# Minibinder designs against the HflD homolog

The target is the high frequency lysogenization protein HflD homolog from Gammaproteobacteria.

Target sequence: MSNVNRQKTLALAAIFQAAALADSLARRGTADPQAMKTLLESIVVFDTDNPEAIYGTVHQLSIGLRSLENCLTVGGFNDNEHYAHQLEYALGVIQLESQLSKSDKLLNTLRARLEQTQKQLVHVDNDICHQTIINNFAGAYVDTVGTLRFRLQIKGNQQKLQTVGVPEQVRAVLLAGIRAAWLWKRLGGRRWHLLFTRGSILEELRLLIKELRNL

Starting binder: MEEEIELLFELFKDAAAAMNSEDPDQADFKFEVKAFKAIRFFEKLMDSGDIDPEVVEFFLKALSEIFEAYKKRREEEEEDDDDDDDDSISF

Predicted starting complex, target first:
């Protein structure tokens, strides 16, 4: 019971971390580098459904846990447009995953591109955040997710969003969010849990945030 | 409080309108965003402690009906095309 709820909540936090980083990139042109690294590394971790093996420690998902808490609590109701955008992006990532998963062709294309990108890591000293790697993730996104009818609108500072490298970072982060959404669904996550059964999510989230404070 | 209840009505109506969209690829997403906004606002009003219990019961019933319509919509998926926002970049 508690372990499954913990694992689902960690995967959900990874979705919201992707949403928060996309929001930060759109508004500021930058995102927290450690939070980004955690998500980008997850994209090339295959063959496990264990969020702790994929994302590491609870601290590595702290931005996602905070975003999830603020998006779901009444106290997070909206004096802060940032959390409204982050919720929208998280729901959009879940929708993108749902549509991507309907196409075996796109899934096979994506898998092949990610395997190729994983092999390229050795050429950049395994720096997952290297611009070459981010560009490969962005290209994989464009060739798969980018062909879907559903399009997620990222809102923010147009000058920042048009800055060289920023659109690629947004695509890479959204791809990581889609990976997290796929994991979340496999762990029993469902879209209506965010709308109608948020109580158990918030209960588990409180426990995870308490873990952060004990460090 | 009456103005806030009227806004809540409008938020629920916006969610219901999104669900009835003939844009099936985007209808679930648009509904979910608007429904979440309505639910959060409703919860804020309930936390204030000033809302009439009959109004609470009305919106709980409306929420239940929207949820059942959402489930039915999921069973009737249809194809769709997109629409862009002026101050955003599509991803």
């Amino acid at each position: 019971m508690s372990n499954v709820n913990r694992q689902k909540t960690l995967a959900l936090a990874a979705i919201f971390q992707a949403a928060a980083l996309a929001d930060s990139l759109a508004r500021r042109g930058t995102a927290d580098p450690q939070a980004m690294k955690t998500l980008l590394e997850s994209i090339v971790v295959f063959d496990t459904d264990n969020p702790e093996a994929i994302y590491g420690t609870v601290h590595q998902l702290s931005i996602g846990l905070r975003s999830l808490e603020n998006c779901l609590t009444v106290g997070g109701f909206n004096d802060n447009e940032h959390y409204a955008h982050q919720l929208e992006y998280a729901l959009g990532v879940i929708q993108l995953e749902s549509q991507l998963s309907k196409s075996d062709k796109l899934l096979n294309t994506l898998r092949a591109r990610l395997e190729q990108t994983q092999k390229q890591l050795v050429h950049v000293d395994n720096d997952i955040c290297h611009q070459t790697i981010i560009n490969n993730f962005a290209g994989a996104y464009v060739d798969t997710v980018g062909t879907l009818r559903f399009r997620l609108q990222i809102k923010g500072n147009q000058q920042k969003l048009q800055t060289v490298g920023v659109p690629e970072q947004v695509r890479a982060v959204l791809l990581a969010g889609i990976r997290a959404a796929w994991l979340w669904k496999r762990l029993g996550g469902r879209r209506w849990h965010l709308l109608f059964t948020r109580g158990s999510i918030l209960e588990e989230l409180r426990l995870l945030i308490k873990e952060l404070r004990n460090l | 409080m009456e103005e806030e209840i009227e806004l809540l009505f409008e938020l629920f109506k916006d969610a219901a309108a999104a669900m009835n969209s003939e844009d099936p690829d985007q209808a679930d997403f648009k509904f979910e965003v608007k429904a979440f906004k309505a639910i959060r606002f409703f919860e804020k009003l309930m936390d204030s402690g000033d809302i009439d219990p009959e109004v609470v019961e009305f919106f709980l019933k409306a929420l239940s009906e929207i949820f059942e319509a959402y489930k039915k919509r999921r069973e009737e998926e249809e194809e769709d095309d997109d629409d862009d926002d002026d101050d955003s970049i599509s991803f």

Every structure and binding outcome here is computed rather than measured.

## Design 1

Summary for Asp47Glu: a neutral change in predicted binding. Binder Asp47, in helix 2, only grazes target Val74, and the longer glutamate does the same. Binder Tyr70 picks up target Leu195 without evident benefit. The starting binder remains the parent sequence.

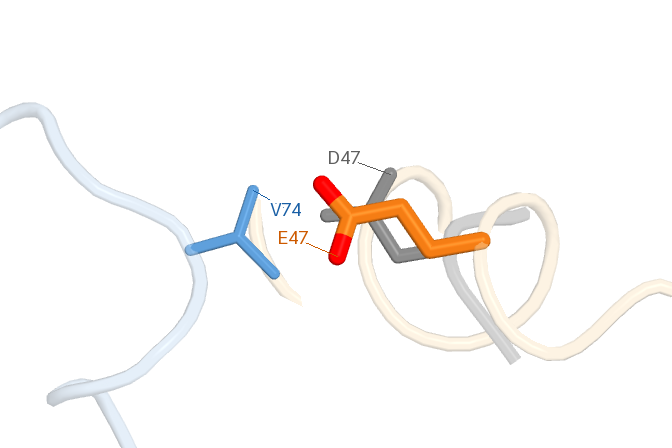
Asp47Glu beside target Val74, with the old side chain gray, the new one orange and target residues blue. Here and below, any dashes link polar atoms that lie close in one sampled model; the description keeps to bonds found in a majority of the models.

## Design 2

Entry note: the Asp47Asn variant is predicted to bind about as tightly as the parent sequence. Asparagine still just brushes target Val74, so charge seems unimportant here. The pose shifts, bringing binder Arg40 against target Thr73 and parting binder Ile39 from target Phe196. The substitution is dropped.

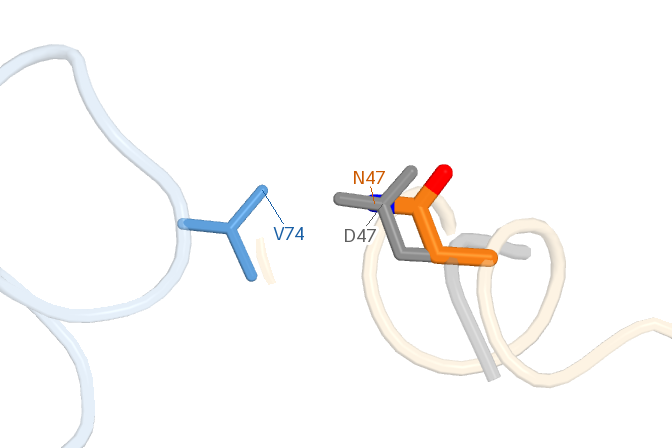
Asp47Asn with target Val74.

## Design 3

The sequence containing Asp25Thr is predicted to bind more loosely and is discarded. Binder Asp25, in a loop, forms a salt bridge with target Arg149 and hydrogen-bonds through its backbone to target Gln95. The variant cannot be placed reliably. Short, branched threonine may be a poor replacement partner for the arginine.

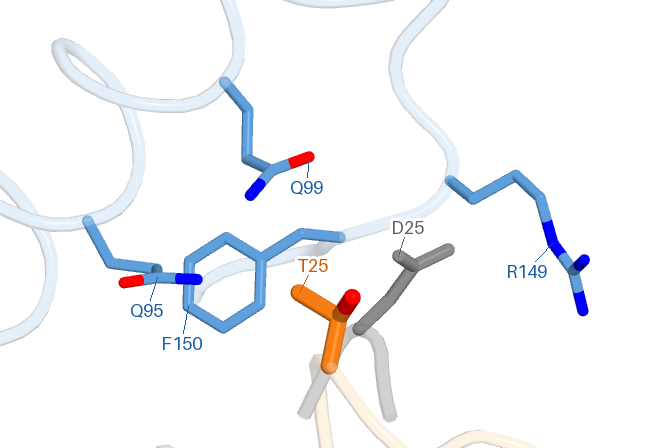
Asp25Thr with target Gln95, Gln99, Arg149 and Phe150.

## Design 4

As a variant of the parent sequence, Phe67Arg is an equally effective binder in the model. Binder Phe67, in helix 3, rests against target Trp192 and Phe196; arginine keeps only Phe196. Binder Lys71 now reaches Trp192, perhaps compensating, and binder Arg40 meets target Thr73. The ring appears dispensable, but the parent sequence stays.

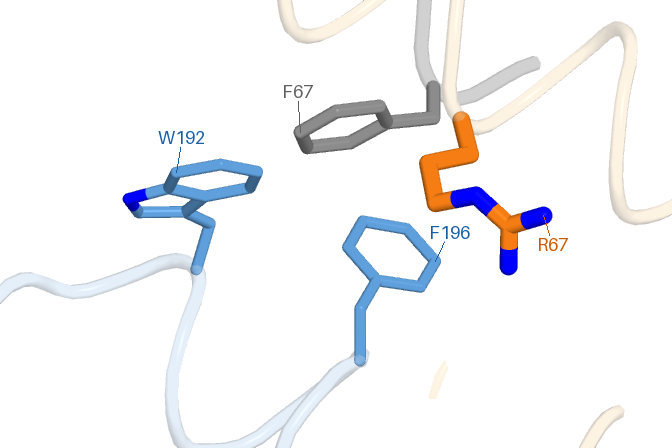
Phe67Arg with target Trp192 and Phe196.

## Design 5

Ile39Thr weakens predicted binding and is not kept. Binder Ile39, in helix 2, lies against target Leu195 and Phe196. No dependable pose emerges with threonine, whose smaller, polar side chain probably suits this greasy patch less well.

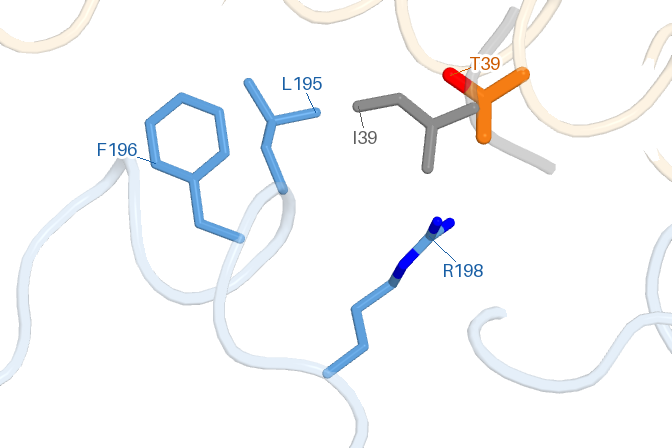
Ile39Thr with target Leu195, Phe196 and Arg198.

## Design 6

What Phe29Tyr, Phe31Leu and Ser88Val together do to predicted binding is weaken it. In helix 2, binder Phe29 nestles among target Glu88, Leu91, Gly92 and Phe150, while binder Phe31 skims target Leu195. In the tail, binder Ser88 hydrogen-bonds to target Gln153, which a valine side chain cannot do. The variant's placement is uncertain and no single substitution can be blamed. All are dropped.

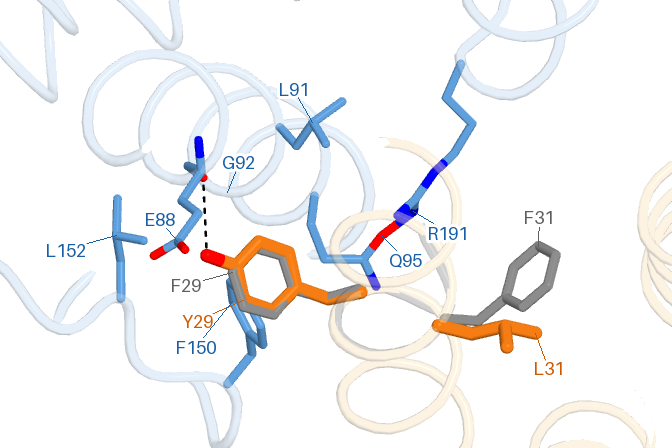
Phe29Tyr and Phe31Leu with target residues including Glu88, Leu91, Gly92 and Phe150.

## Design 7

Summary for Asp85Glu: a neutral change, as modelled. Binder Asp85, in the tail, forms a salt bridge with target Lys155. With glutamate the pose shifts and this position has no lasting contact, suggesting that the bridge contributes little. The parent sequence is unchanged.

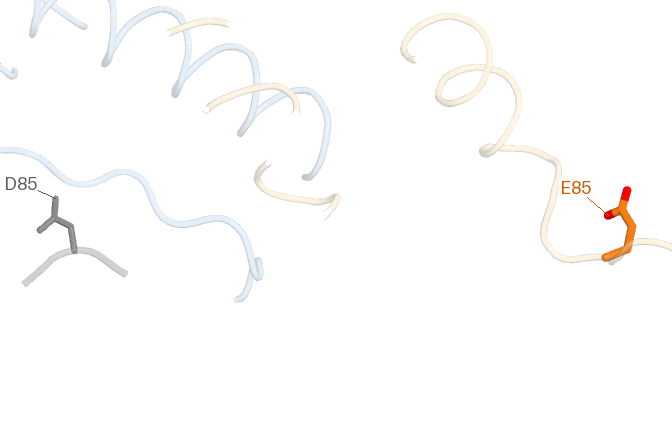
Asp85Glu, with the old binder laid onto the new pose and no target residue near enough to draw.

## Design 8

Entry note: the Glu43Pro variant is expected to bind less tightly than the parent sequence, and is set aside. Binder Glu43 touches target Val74 and pairs with target Arg198. Proline removes the charge and may distort helix 2; either could explain why the variant finds no reliable pose.

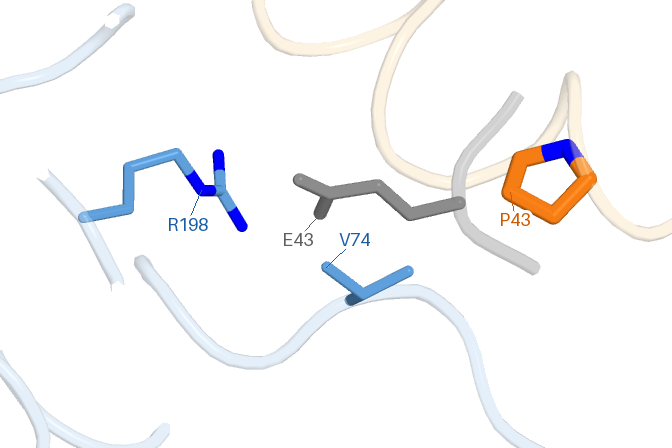
Glu43Pro with target Val74 and Arg198.

## Design 9

The sequence containing Asp25Lys, Glu32Asn and Phe41Tyr is predicted to bind far more loosely and is discarded. Binder Asp25 and Glu32 form salt bridges with target Arg149 and Arg191, respectively, whereas binder Phe41 has no stable contact. The new pose is unresolved. Losing both acids and placing lysine near an arginine is a plausible cause, though the effects cannot be separated.

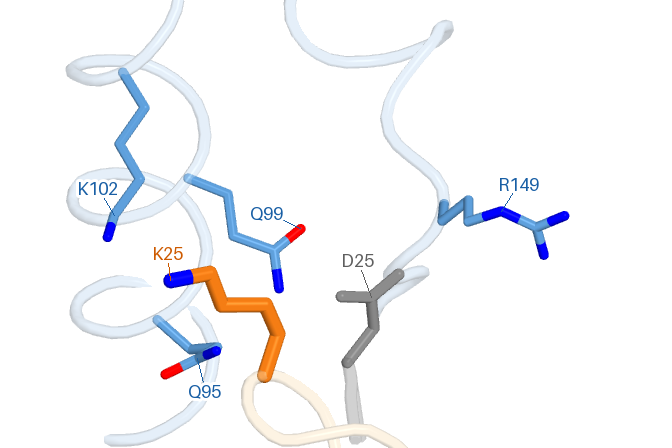
Asp25Lys with target Gln95, Gln99, Lys102 and Arg149.

## Design 10

As a variant of the parent sequence, Phe67Ser is a far stronger binder in the model. Serine keeps the contact with target Phe196 and gives up Trp192. Binder Tyr70 now lies against target Leu195 and Phe196, and binder Glu78 forms a salt bridge with target Arg190.

Arginine also removes the ring at position 67 but brings no gain, so small size may be what matters, letting helix 3 settle against the target. This design becomes the parent sequence.

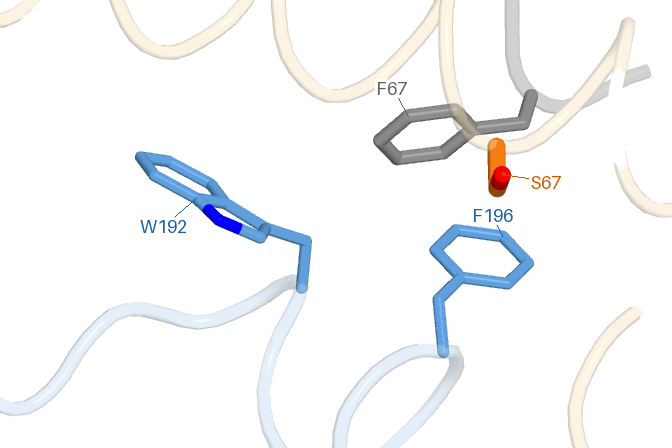
Phe67Ser with target Trp192 and Phe196.

## Design 11

Asp25Asn, Phe29Leu and Arg74Tyr together weaken predicted binding and are not kept. Binder Asn25 loses the salt bridge to target Arg149 and the backbone hydrogen bonds to target Gln95 and Gln99. Binder Leu29 keeps the phenylalanine's neighbours, and binder Tyr74 still touches target Arg191 and Trp192.

Elsewhere, binder Gln26 gains a hydrogen bond to the backbone of target Arg151, while binder Glu32 stops packing against Arg191. The loosened loop anchor at position 25 is a likely, but unisolated, cause.

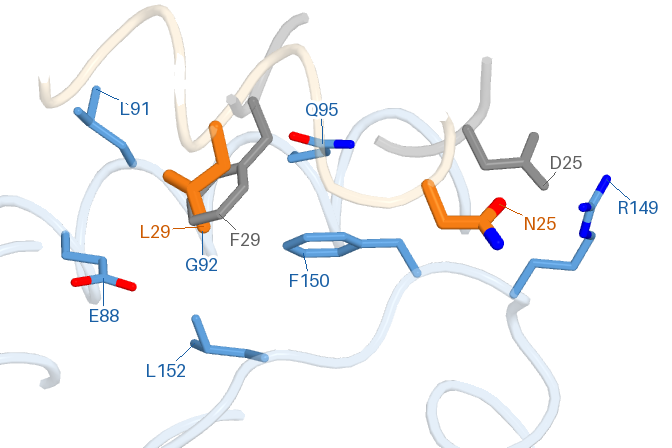
Phe29Leu and Asp25Asn with target residues including Leu91, Gln95, Arg149 and Phe150.

## Design 12

What Arg74Val does to predicted binding is strengthen it. Binder Arg74, in helix 3, touches target Trp192 but also holds a positive charge beside target Arg191. Valine keeps only the tryptophan contact, presumably relieving repulsion. Tyrosine is also uncharged, but its effect in design 11 is confounded by the other substitutions.

Binder Arg40 gains a hydrogen bond to the backbone of target Cys71, and binder Asp81 meets target Lys102. Arg74Val joins Phe67Ser in the parent sequence.

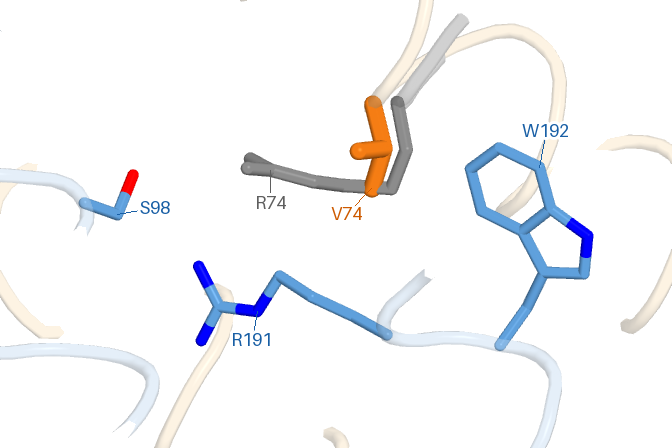
Arg74Val with target Ser98, Arg191 and Trp192.

## Design 13

Summary for Asp47Tyr, Asp81Asn and Asp84Ala: a neutral change in computed binding. Binder Tyr47 loses the faint touch on target Val74, and binder Asn81 stays against target Lys102. Binder Ala84 removes a negative charge near target Asp104, and the backbone of binder Ser90 hydrogen-bonds to target Arg111. These peripheral changes may be minor or may cancel. None is retained.

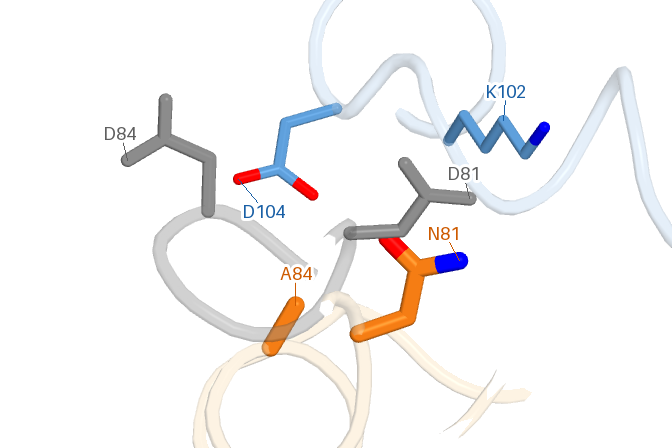
Asp81Asn and Asp84Ala with target Lys102 and Asp104.

## Design 14

Entry note: the variant with Asp25Gln, Val33Tyr and Phe36Glu is predicted to bind far less tightly than the parent sequence. Binder Phe36, in helix 2, sits among target Leu72, Leu87, Leu194, Leu195 and Arg198, and burying glutamate among those leucines is probably costly. However, binder position 25 also loses its charge, and tyrosine adds bulk where binder Val33 brushes target Glu88 and Leu91. With no trustworthy pose, blame stays unassigned. All are dropped.

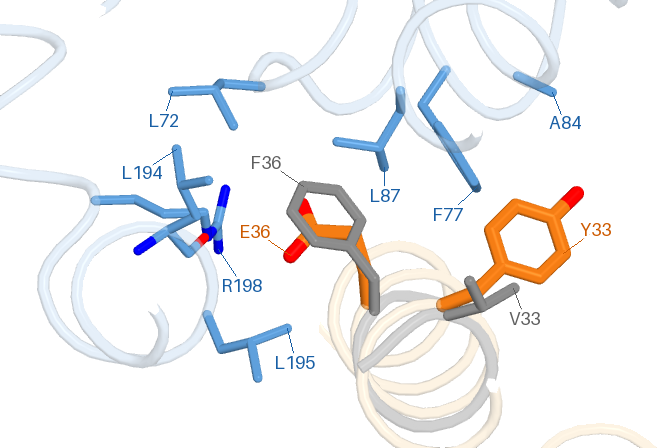
Phe36Glu and Val33Tyr with target residues including Leu72, Leu87, Leu194 and Leu195.

## Design 15

The sequence containing Asp25His, Phe29Tyr and Arg40Phe is predicted to bind more tightly. Binder Arg40, in helix 2, hydrogen-bonds to the backbone of target Cys71 and Thr73 but lies near the like-charged target Arg198. Phenylalanine trades this for packing against target Leu72, Val74, Phe77 and Arg198.

Binder His25 replaces the salt bridge with hydrogen bonds to target Arg149 and Gln99, keeping the backbone bond to target Gln95. Binder Tyr29 retains the old ring's contacts except target Glu88, which binder Val33 now covers. Binder Asp28 gains target Arg191, while binder Phe36 loses target Arg198 and binder Ile39 loses target Phe196.

Exchanging repulsion for hydrophobic contact at position 40 is a plausible explanation, but credit belongs to the set, which is carried forward.

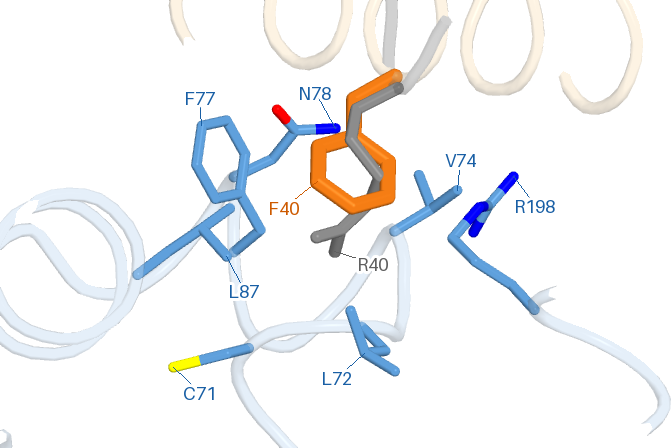
Arg40Phe with target residues including Leu72, Val74, Phe77 and Arg198.

## The final design and what the target favors

Design 15 is the best overall, combining Asp25His, Phe29Tyr, Arg40Phe, Phe67Ser and Arg74Val. Its predicted binding is far better than the starting binder's, and its interface is modelled with confidence.

Final sequence: MEEEIELLFELFKDAAAAMNSEDPHQADYKFEVKAFKAIFFFEKLMDSGDIDPEVVEFFLKALSEISEAYKKRVEEEEEDDDDDDDDSISF

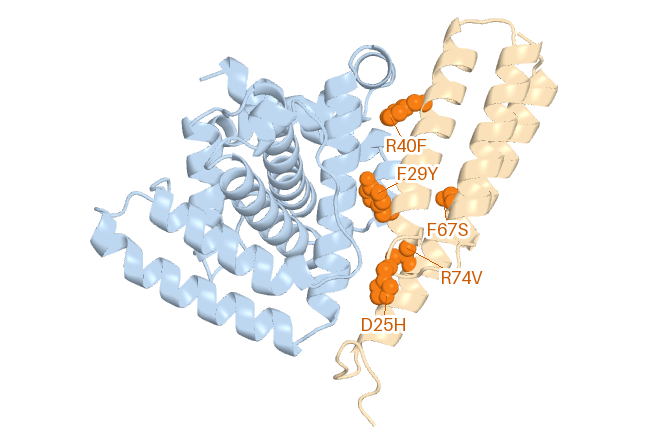
The final complex, with the target pale blue, the binder pale orange and side chains that differ from the start as orange spheres.

The predictions favor a hydrophobic face on binder helix 2. Aromatic rings at 29, 36 and 40 cover the target surface around Leu91, Leu194 and Phe77, with isoleucine preferred to threonine at 39. Binder helix 3 meets target Trp192 and Phe196, favoring a small residue at 67, tyrosine at 70 and a compact, uncharged residue at 74.

Around this core, binder acids at 28 and 32 pair with target Arg191, at 43 with Arg198, and at 78 with Arg190. Binder position 25 appears to need a good polar partner for target Arg149, such as aspartate or histidine. Position 47 and the tail's acids show little influence.

The models argue against positive charges facing the target's arginines, threonine at 25, proline at 43 and, more tentatively, an acid in the leucine pocket at 36.